# Fitting a nanobody to the exposed strands of a protease

How do you grip a patch of protein that is oily in the middle and charged at the rim? On the nickel-type superoxide dismutase maturation protease from a Candidatus Saccharibacteria bacterium, our site consists of strands displaying leucine, isoleucine, methionine and tryptophan, bordered by loops rich in lysine and arginine. A binder has to cover the first group while accommodating the second.

Target sequence: MKKMLYIRRVVGKSMWPILDPEQVVLVMRKRRYREEDVVVILHDGKEKIKRIREEHRGRFDMRGDNPARSTDSRHFGLIEKSDIIGKVIWPRV

Starting nanobody: QVQLQQSGGGLVQAGGSLRLSCAASGRTSGALLVGWFRQAPGKEREFVGGILLSGGVITYADSVRGRFTISRDDAKATVYLQMNSLKPEDTAVYYCATIVDIETDDGQETLEIWGQGTQVTVSS

The two are predicted to dock like this:
């Protein structure tokens, strides 16, 4: 059965100042993700944390809240839903 | 092994109040948080609010902020969800869950444990 809840520690500054490095977040797997959700994605074998800027036909444009420190869809394109691990539900973002 | 036993719930008129309980039994060392979740018919489970056990930090989903209150009684190993000003859209099965840090031969892992669920029905 698929795990629904995950605890993760933020690495790097791509979501600063909304999320600080080393901050602990609670992540929940969802069936649907919306614009402005902060999500954990799997990309290039690594977990990354980004905000959904918009959805294009079931694929998601990902952006870090700190553009200068974020490698995101500006660099690697859209993300499939199957590569989203879950939505950050705590803290509020 | 940790087990969560839920109590409370039931039928209440809009504007009313209910208190849900989530009592832990078994080995609770390593528990990191207790969260409350709910699932209405035809909808996916959503986060309601939670408490971090080491620091006591509490958070709520926007839909319940100001109406629901989380509290704890450490002597009873119990977390409560006080639900006030209830609305028909609060009708759902409510679940508590905890995440426990465990050590294995391969390192540290987390385990999620869910309560059995309790129905809350708010009539208009």
């Amino acid at each position: 059965m698929k795990k629904m809840l995950y605890i993760r520690r933020v690495v790097g500054k791509s979501m600063w100042p909304i999320l600080d490095p080393e901050q602990v977040v609670l992540v929940m797997r969802k069936r649907r993700y919306r614009e402005e959700d902060v999500v954990v994605i799997l990309h290039d074998g690594k977990e990354k944390i980004k905000r959904i800027r918009e959805e294009h036909r079931g694929r998601f444009d990902m952006r870090g809240d700190n553009p200068a420190r974020s490698t995101d869809s500006r660099h690697f394109g859209l993300i499939e839903k199957s590569d989203i691990i879950g939505k950050v539900i705590w803290p509020r973002v | 092994q940790v087990q969560l036993q839920q109590s409370g719930g039931g039928l209440v008129q809009a504007g009313g109040s209910l208190r849900l309980s989530c009592a832990a039994s078994g080995r609770t060392s390593g528990a990191l948080l207790v969260g409350w979740f709910r699932q209405a018919p035809g909808k996916e489970r959503e986060f309601v609010g939670g408490i971090l056990l080491s620091g006591g930090v509490i958070t709520y989903a926007d839909s319940v902020r100001g109406r629901f209150t989380i509290s704890r009684d450490d002597a009873k190993a119990t977390v409560y969800l006080q639900m006030n000003s209830l609305k028909p859209e609060d009708t759902a099965v409510y679940y508590c869950a905890t995440i426990v840090d465990i050590e294995t031969d391969d390192g540290q892992e987390t385990l999620e444990i869910w309560g059995q669920g309790t129905q809350v029905t708010v009539s208009s």

Residues are numbered sequentially along each chain, without an antibody numbering scheme. Each candidate is made from, and compared with, the best design so far, called the template. All structures and binding effects are computed, and only experiments could confirm them.

## 1. I99→L

With I99→L in the binder's CDR3 loop, the modelled interaction gets stronger. Both side chains rest against target L5 and I7, so leucine's different branching may simply fit this oily spot better. Elsewhere, binder R45 reaches target M4 and binder E112 settles against target L5, though binder T110 loses a hydrogen bond to target K3. This candidate becomes the template.

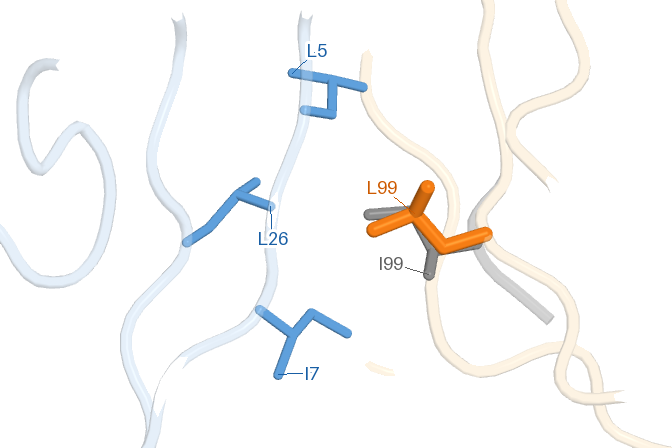
I99→L beside target L5, I7 and L26, with the old side chain gray, the new one orange and target residues blue. Each close-up shows one of several predicted models, with close polar atoms joined by dashes; the text goes by what most predictions agree on, which may be fewer bonds.

## 2. G50→L

G50→L, in CDR2, leaves the modelled interaction about the same. Leucine leans on target W90, which glycine only grazes, but binder R65 loses contact with target R92. The added nonpolar contact brings no clear benefit, so glycine stays.

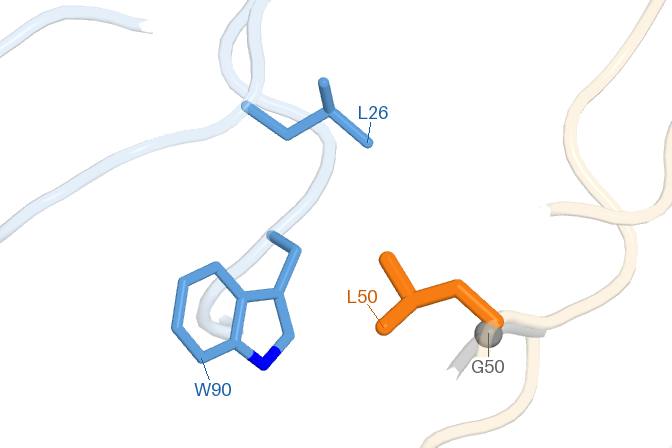
G50→L with target L26 and W90.

## 3. G50→P

Under G50→P, the modelled interaction gets much weaker. Proline also reaches target W90, yet binder R45 and E112 give up their new contacts with target M4 and L5. Since leucine is tolerated here, the likely problem is proline's constrained backbone rather than bulk.

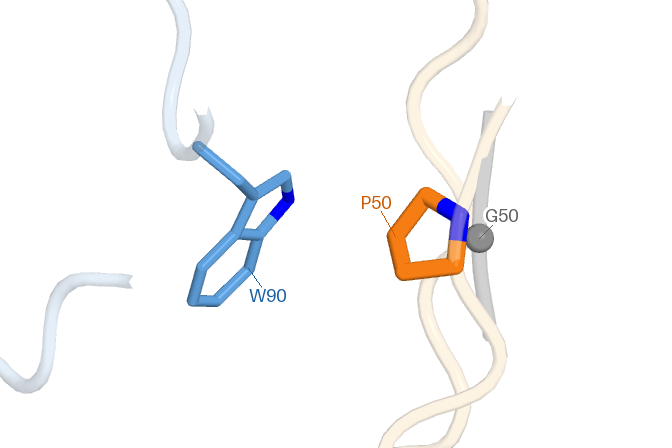
G50→P with target W90.

## 4. A97→F

A97→F, at the base of CDR3, makes the modelled interaction far weaker. Alanine just brushes target L5, while phenylalanine leaves the binder without a reliable placement. The ring may be too large for the space, but there are no dependable contacts to confirm that.

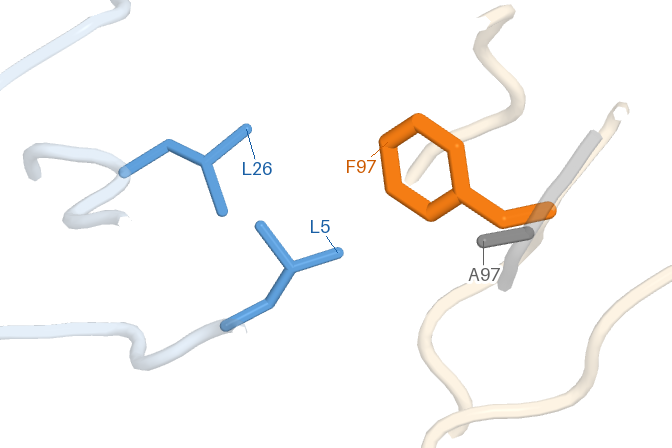
A97→F with target L5 and L26.

## 5. L32→P + I51→L

Combining L32→P in CDR1 with I51→L in CDR2 greatly weakens the modelled interaction. L32 normally covers target I7, and I51 skims target W90. Neither replacement holds a consistent contact, and the binder docks differently. Losing the cover over I7 could contribute, but the two effects cannot be separated.

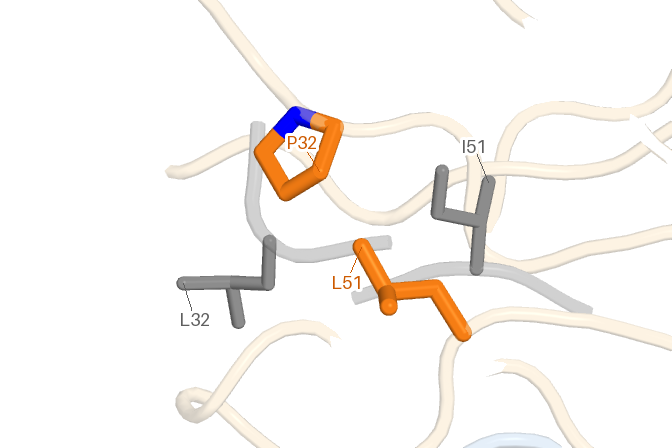
L32→P + I51→L, with the old binder laid onto the new pose and no target residue close enough to draw.

## 6. L52→R

The modelled interaction holds about steady with L52→R in CDR2. Arginine keeps leucine's contact with target W90, plausibly through its hydrocarbon stem, and adds a hydrogen bond to the backbone of target V24. Binder L33 and F47 also reach W90, but binder L32 leaves target I7. These changes may cancel, and the template keeps leucine.

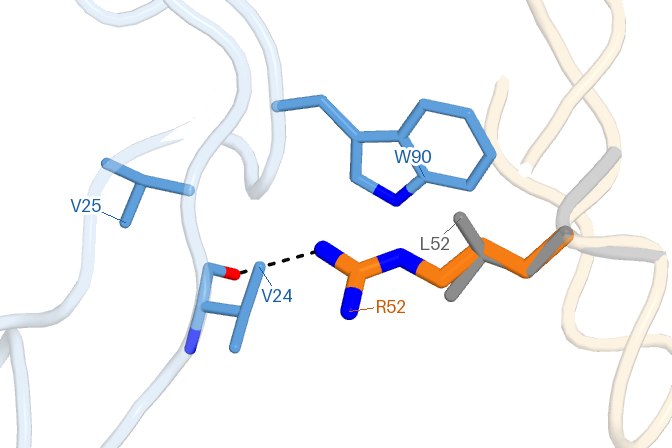
L52→R with target V24, V25 and W90.

## 7. V57→I

V57→I makes no appreciable difference to the modelled interaction. Both side chains at this CDR2 position sit at the fringe of target W90, so the extra carbon apparently finds little to cover. Valine remains.

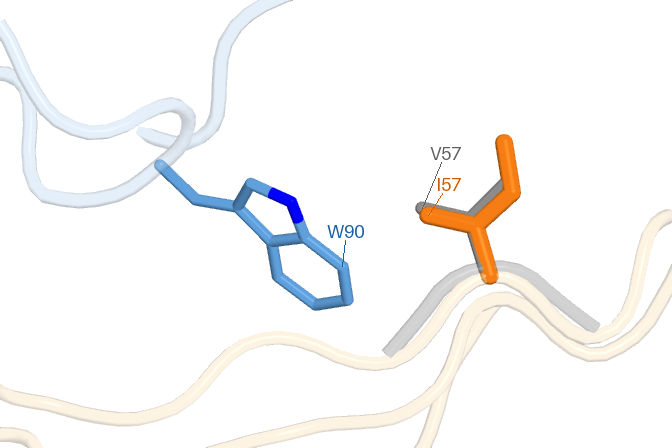
V57→I with target W90.

## 8. E112→I

After E112→I in CDR3, the modelled interaction is much weaker. Glutamate lies along target K3, M4 and L5 and hydrogen-bonds to the backbone of the latter two. Isoleucine retains only the L5 contact, and binder F37, R45 and L99 each lose an interaction too. Exposed backbone needs polar partners, which an oily side chain cannot supply.

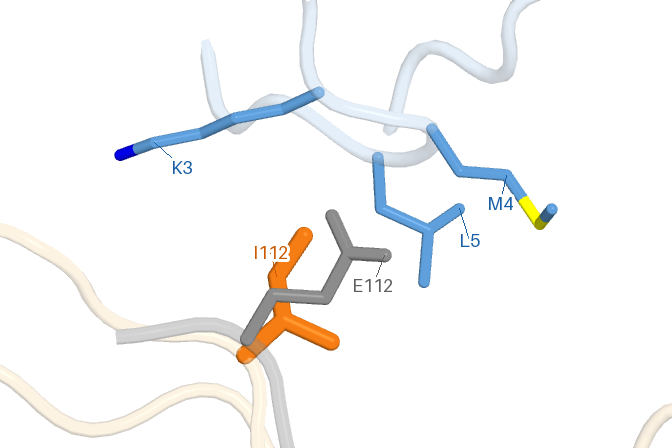
E112→I with target K3, M4 and L5.

## 9. I58→T + T59→S

Together, I58→T + T59→S in CDR2 strengthen the modelled interaction. Position 58 stays marginal to target W90 and position 59 still touches it, but the binder's framework residue F47 now meets the tryptophan too. The smaller side chains may let these surfaces settle together, although neither substitution can be credited alone. Both enter the template.

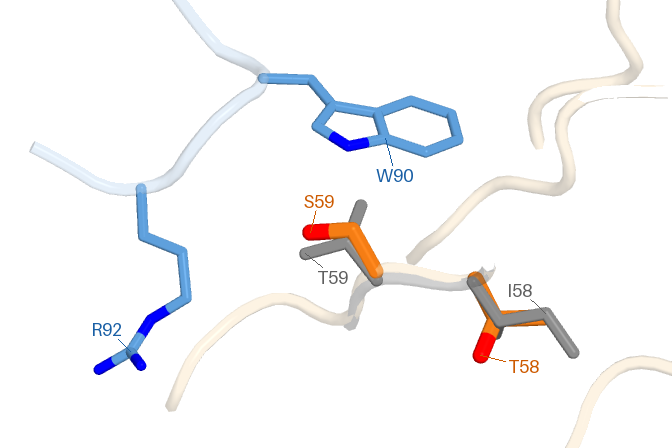
I58→T + T59→S with target W90 and R92.

## 10. L33→D + I51→W

The pair L33→D + I51→W sharply weakens the modelled interaction. In CDR1, L33 covers target L26, while I51 lies at the edge of target W90. Neither new residue keeps a stable contact, the binder shifts, and its F47 leaves W90. Charge beside an oily patch or the added bulk could be responsible.

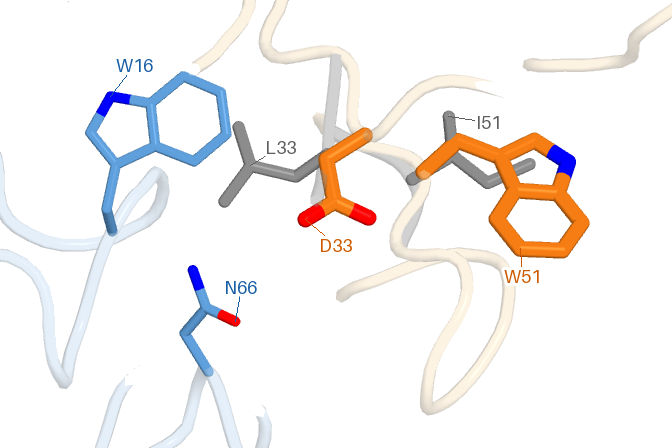
L33→D + I51→W with target W16 and N66, the old binder laid onto the new pose.

## 11. L33→V

With L33→V, the modelled interaction gets weaker. Valine touches target W90 instead of L26, and binder F47 loses its own contact with W90. Being nonpolar seems insufficient here: reaching L26 probably takes leucine's length.

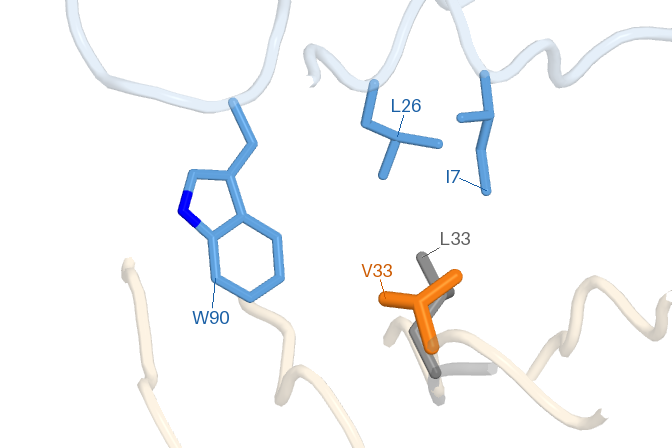
L33→V with target I7, L26 and W90.

## 12. T110→V

Substituting T110→V in CDR3 leaves the modelled interaction essentially unchanged. Threonine has little contact with target K3 in this template, whereas valine hydrogen-bonds to it through the binder's backbone. That bond needs no side-chain hydroxyl, and it brings no clear gain. Threonine stays.

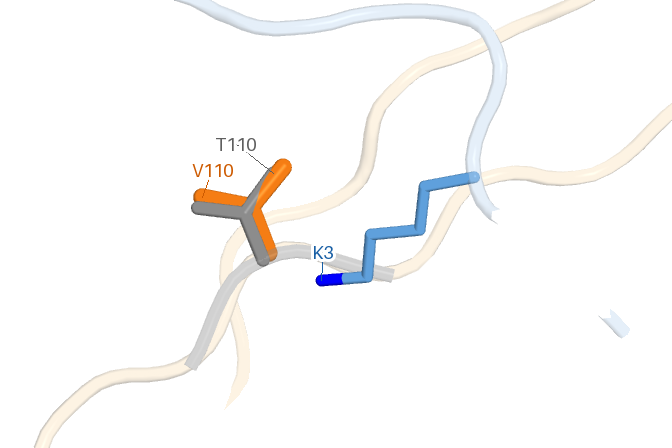
T110→V with target K3.

## 13. E112→H

E112→H gives a far weaker modelled interaction. Histidine still touches target K3 and L5, but loses glutamate's hydrogen bonds to the backbone of target M4 and L5. New contacts from binder L33 to target W90 and binder L99 to target L26 do not compensate. As with isoleucine, the missing hydrogen bonds are the likely cost.

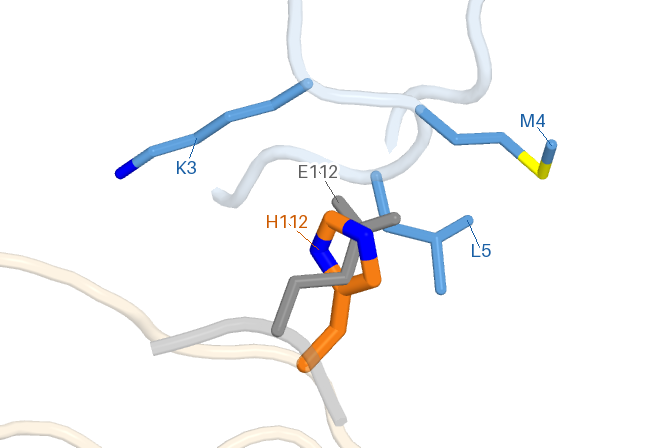
E112→H with target K3, M4 and L5.

## 14. I102→P

I102→P in CDR3 makes the modelled interaction stronger. Neither residue has a lasting contact with the target. Further along the loop, however, binder E109 now touches target K3 and forms a salt bridge with target R8, while binder T110 regains its hydrogen bond to K3. Proline may hold the loop in a shape that presents these polar groups. It joins the template.

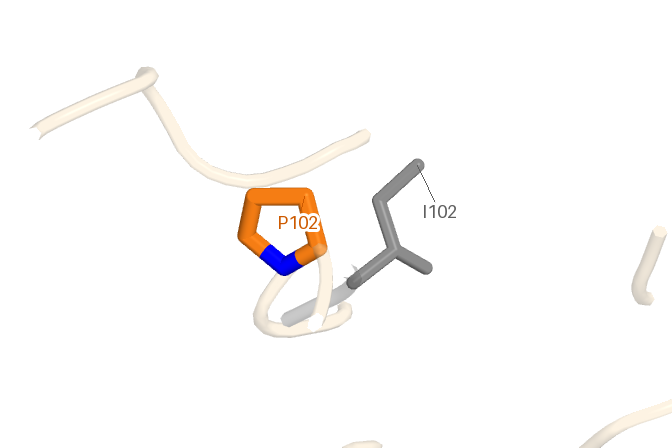
I102→P, with no target residue close enough to draw.

## 15. L33→E

On making L33→E, the modelled interaction gets much weaker. The contact with target L26 disappears, and glutamate pairs with target K3 in a different docking arrangement. A salt bridge appears to be a poor exchange for nonpolar cover here, consistent with the aspartate and valine candidates, which also abandon L26.

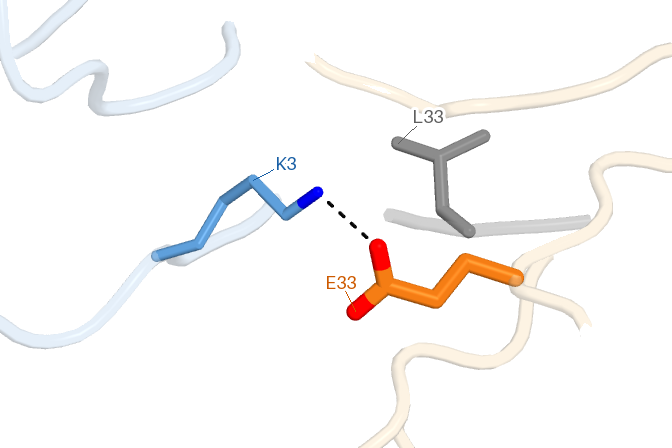
L33→E with target K3, the old binder laid onto the new pose.

## 16. L52→D

The modelled interaction weakens greatly with L52→D. Leucine lies against target W90, but the aspartate candidate has no trustworthy docked position. Arginine is tolerated here, so charge as such is probably not the issue. Aspartate is negative and lacks a hydrocarbon stem to lay against the ring, and either could matter.

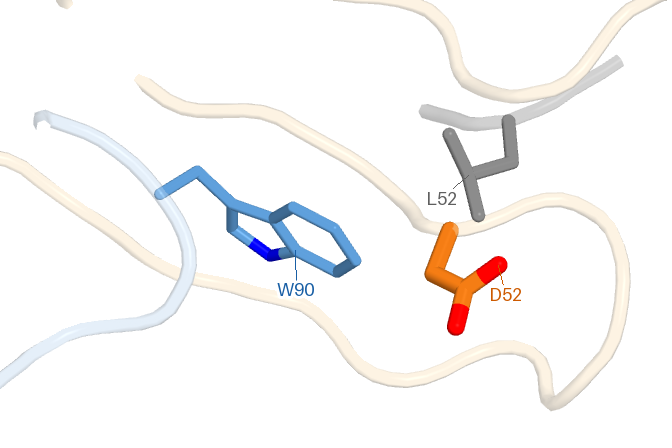
L52→D with target W90.

## 17. I51→S + L52→F

With I51→S + L52→F, the modelled interaction becomes far weaker. Serine loses isoleucine's glancing contact with target W90, and phenylalanine moves from W90 to target L5 as the binder docks another way. Every pair that replaces I51 fares badly, so it may support CDR2, but no candidate changes it alone.

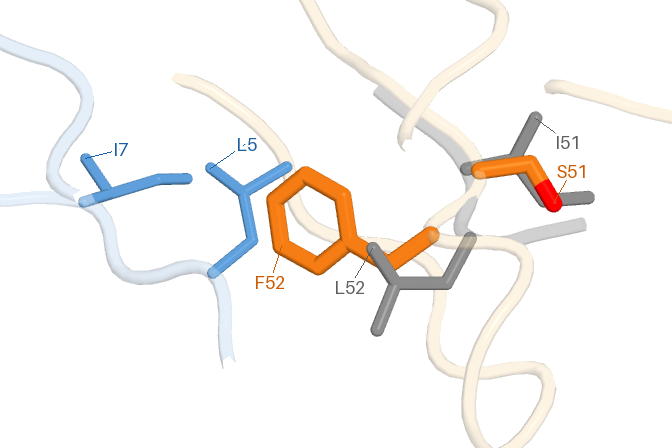
I51→S + L52→F with target L5 and I7, the old binder laid onto the new pose.

## What this target wants

The best design is candidate 14, carrying I58→T + T59→S + I99→L + I102→P. Its modelled interaction is far stronger than the starting nanobody's, and its interface is predicted with confidence.

Final nanobody: QVQLQQSGGGLVQAGGSLRLSCAASGRTSGALLVGWFRQAPGKEREFVGGILLSGGVTSYADSVRGRFTISRDDAKATVYLQMNSLKPEDTAVYYCATLVDPETDDGQETLEIWGQGTQVTVSS

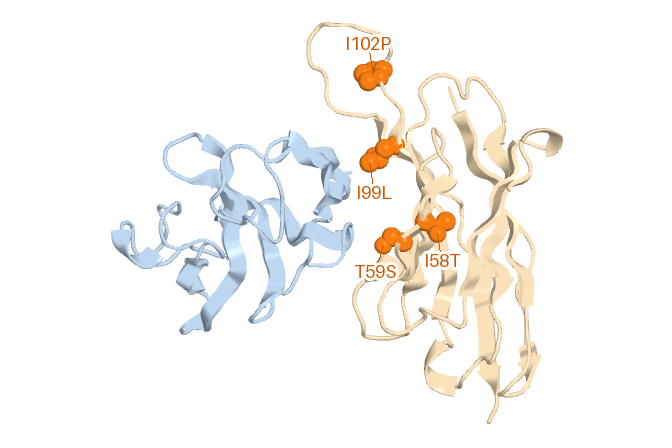
The final complex, with the target pale blue, the binder pale orange and the side chains that differ from the start as orange spheres.

The predictions favor well-fitted nonpolar side chains over the target's strands. Binder L99 covers target L5 and I7, L32 meets I7, and L33 reaches L26. Binder F47, L52 and S59 surround target W90, while the framework's F37 and W114, never varied here, add cover around target L5.

At the rim, they favor acidic partners. Binder E112 hydrogen-bonds to the backbone of target M4 and L5, and binder E112, E109, E44 and D62 form salt bridges with target K3, R8, K30 and R92, respectively. Of these acids, only E112 is tested directly. Proline at binder position 102 seems to help from outside the interface.

The predictions argue against replacing binder E112, shortening L33 or making it acidic, and placing aspartate at 52, proline at 50 or phenylalanine at 97. Extra contacts alone are not enough: the favored designs keep the oily center covered and the polar rim paired.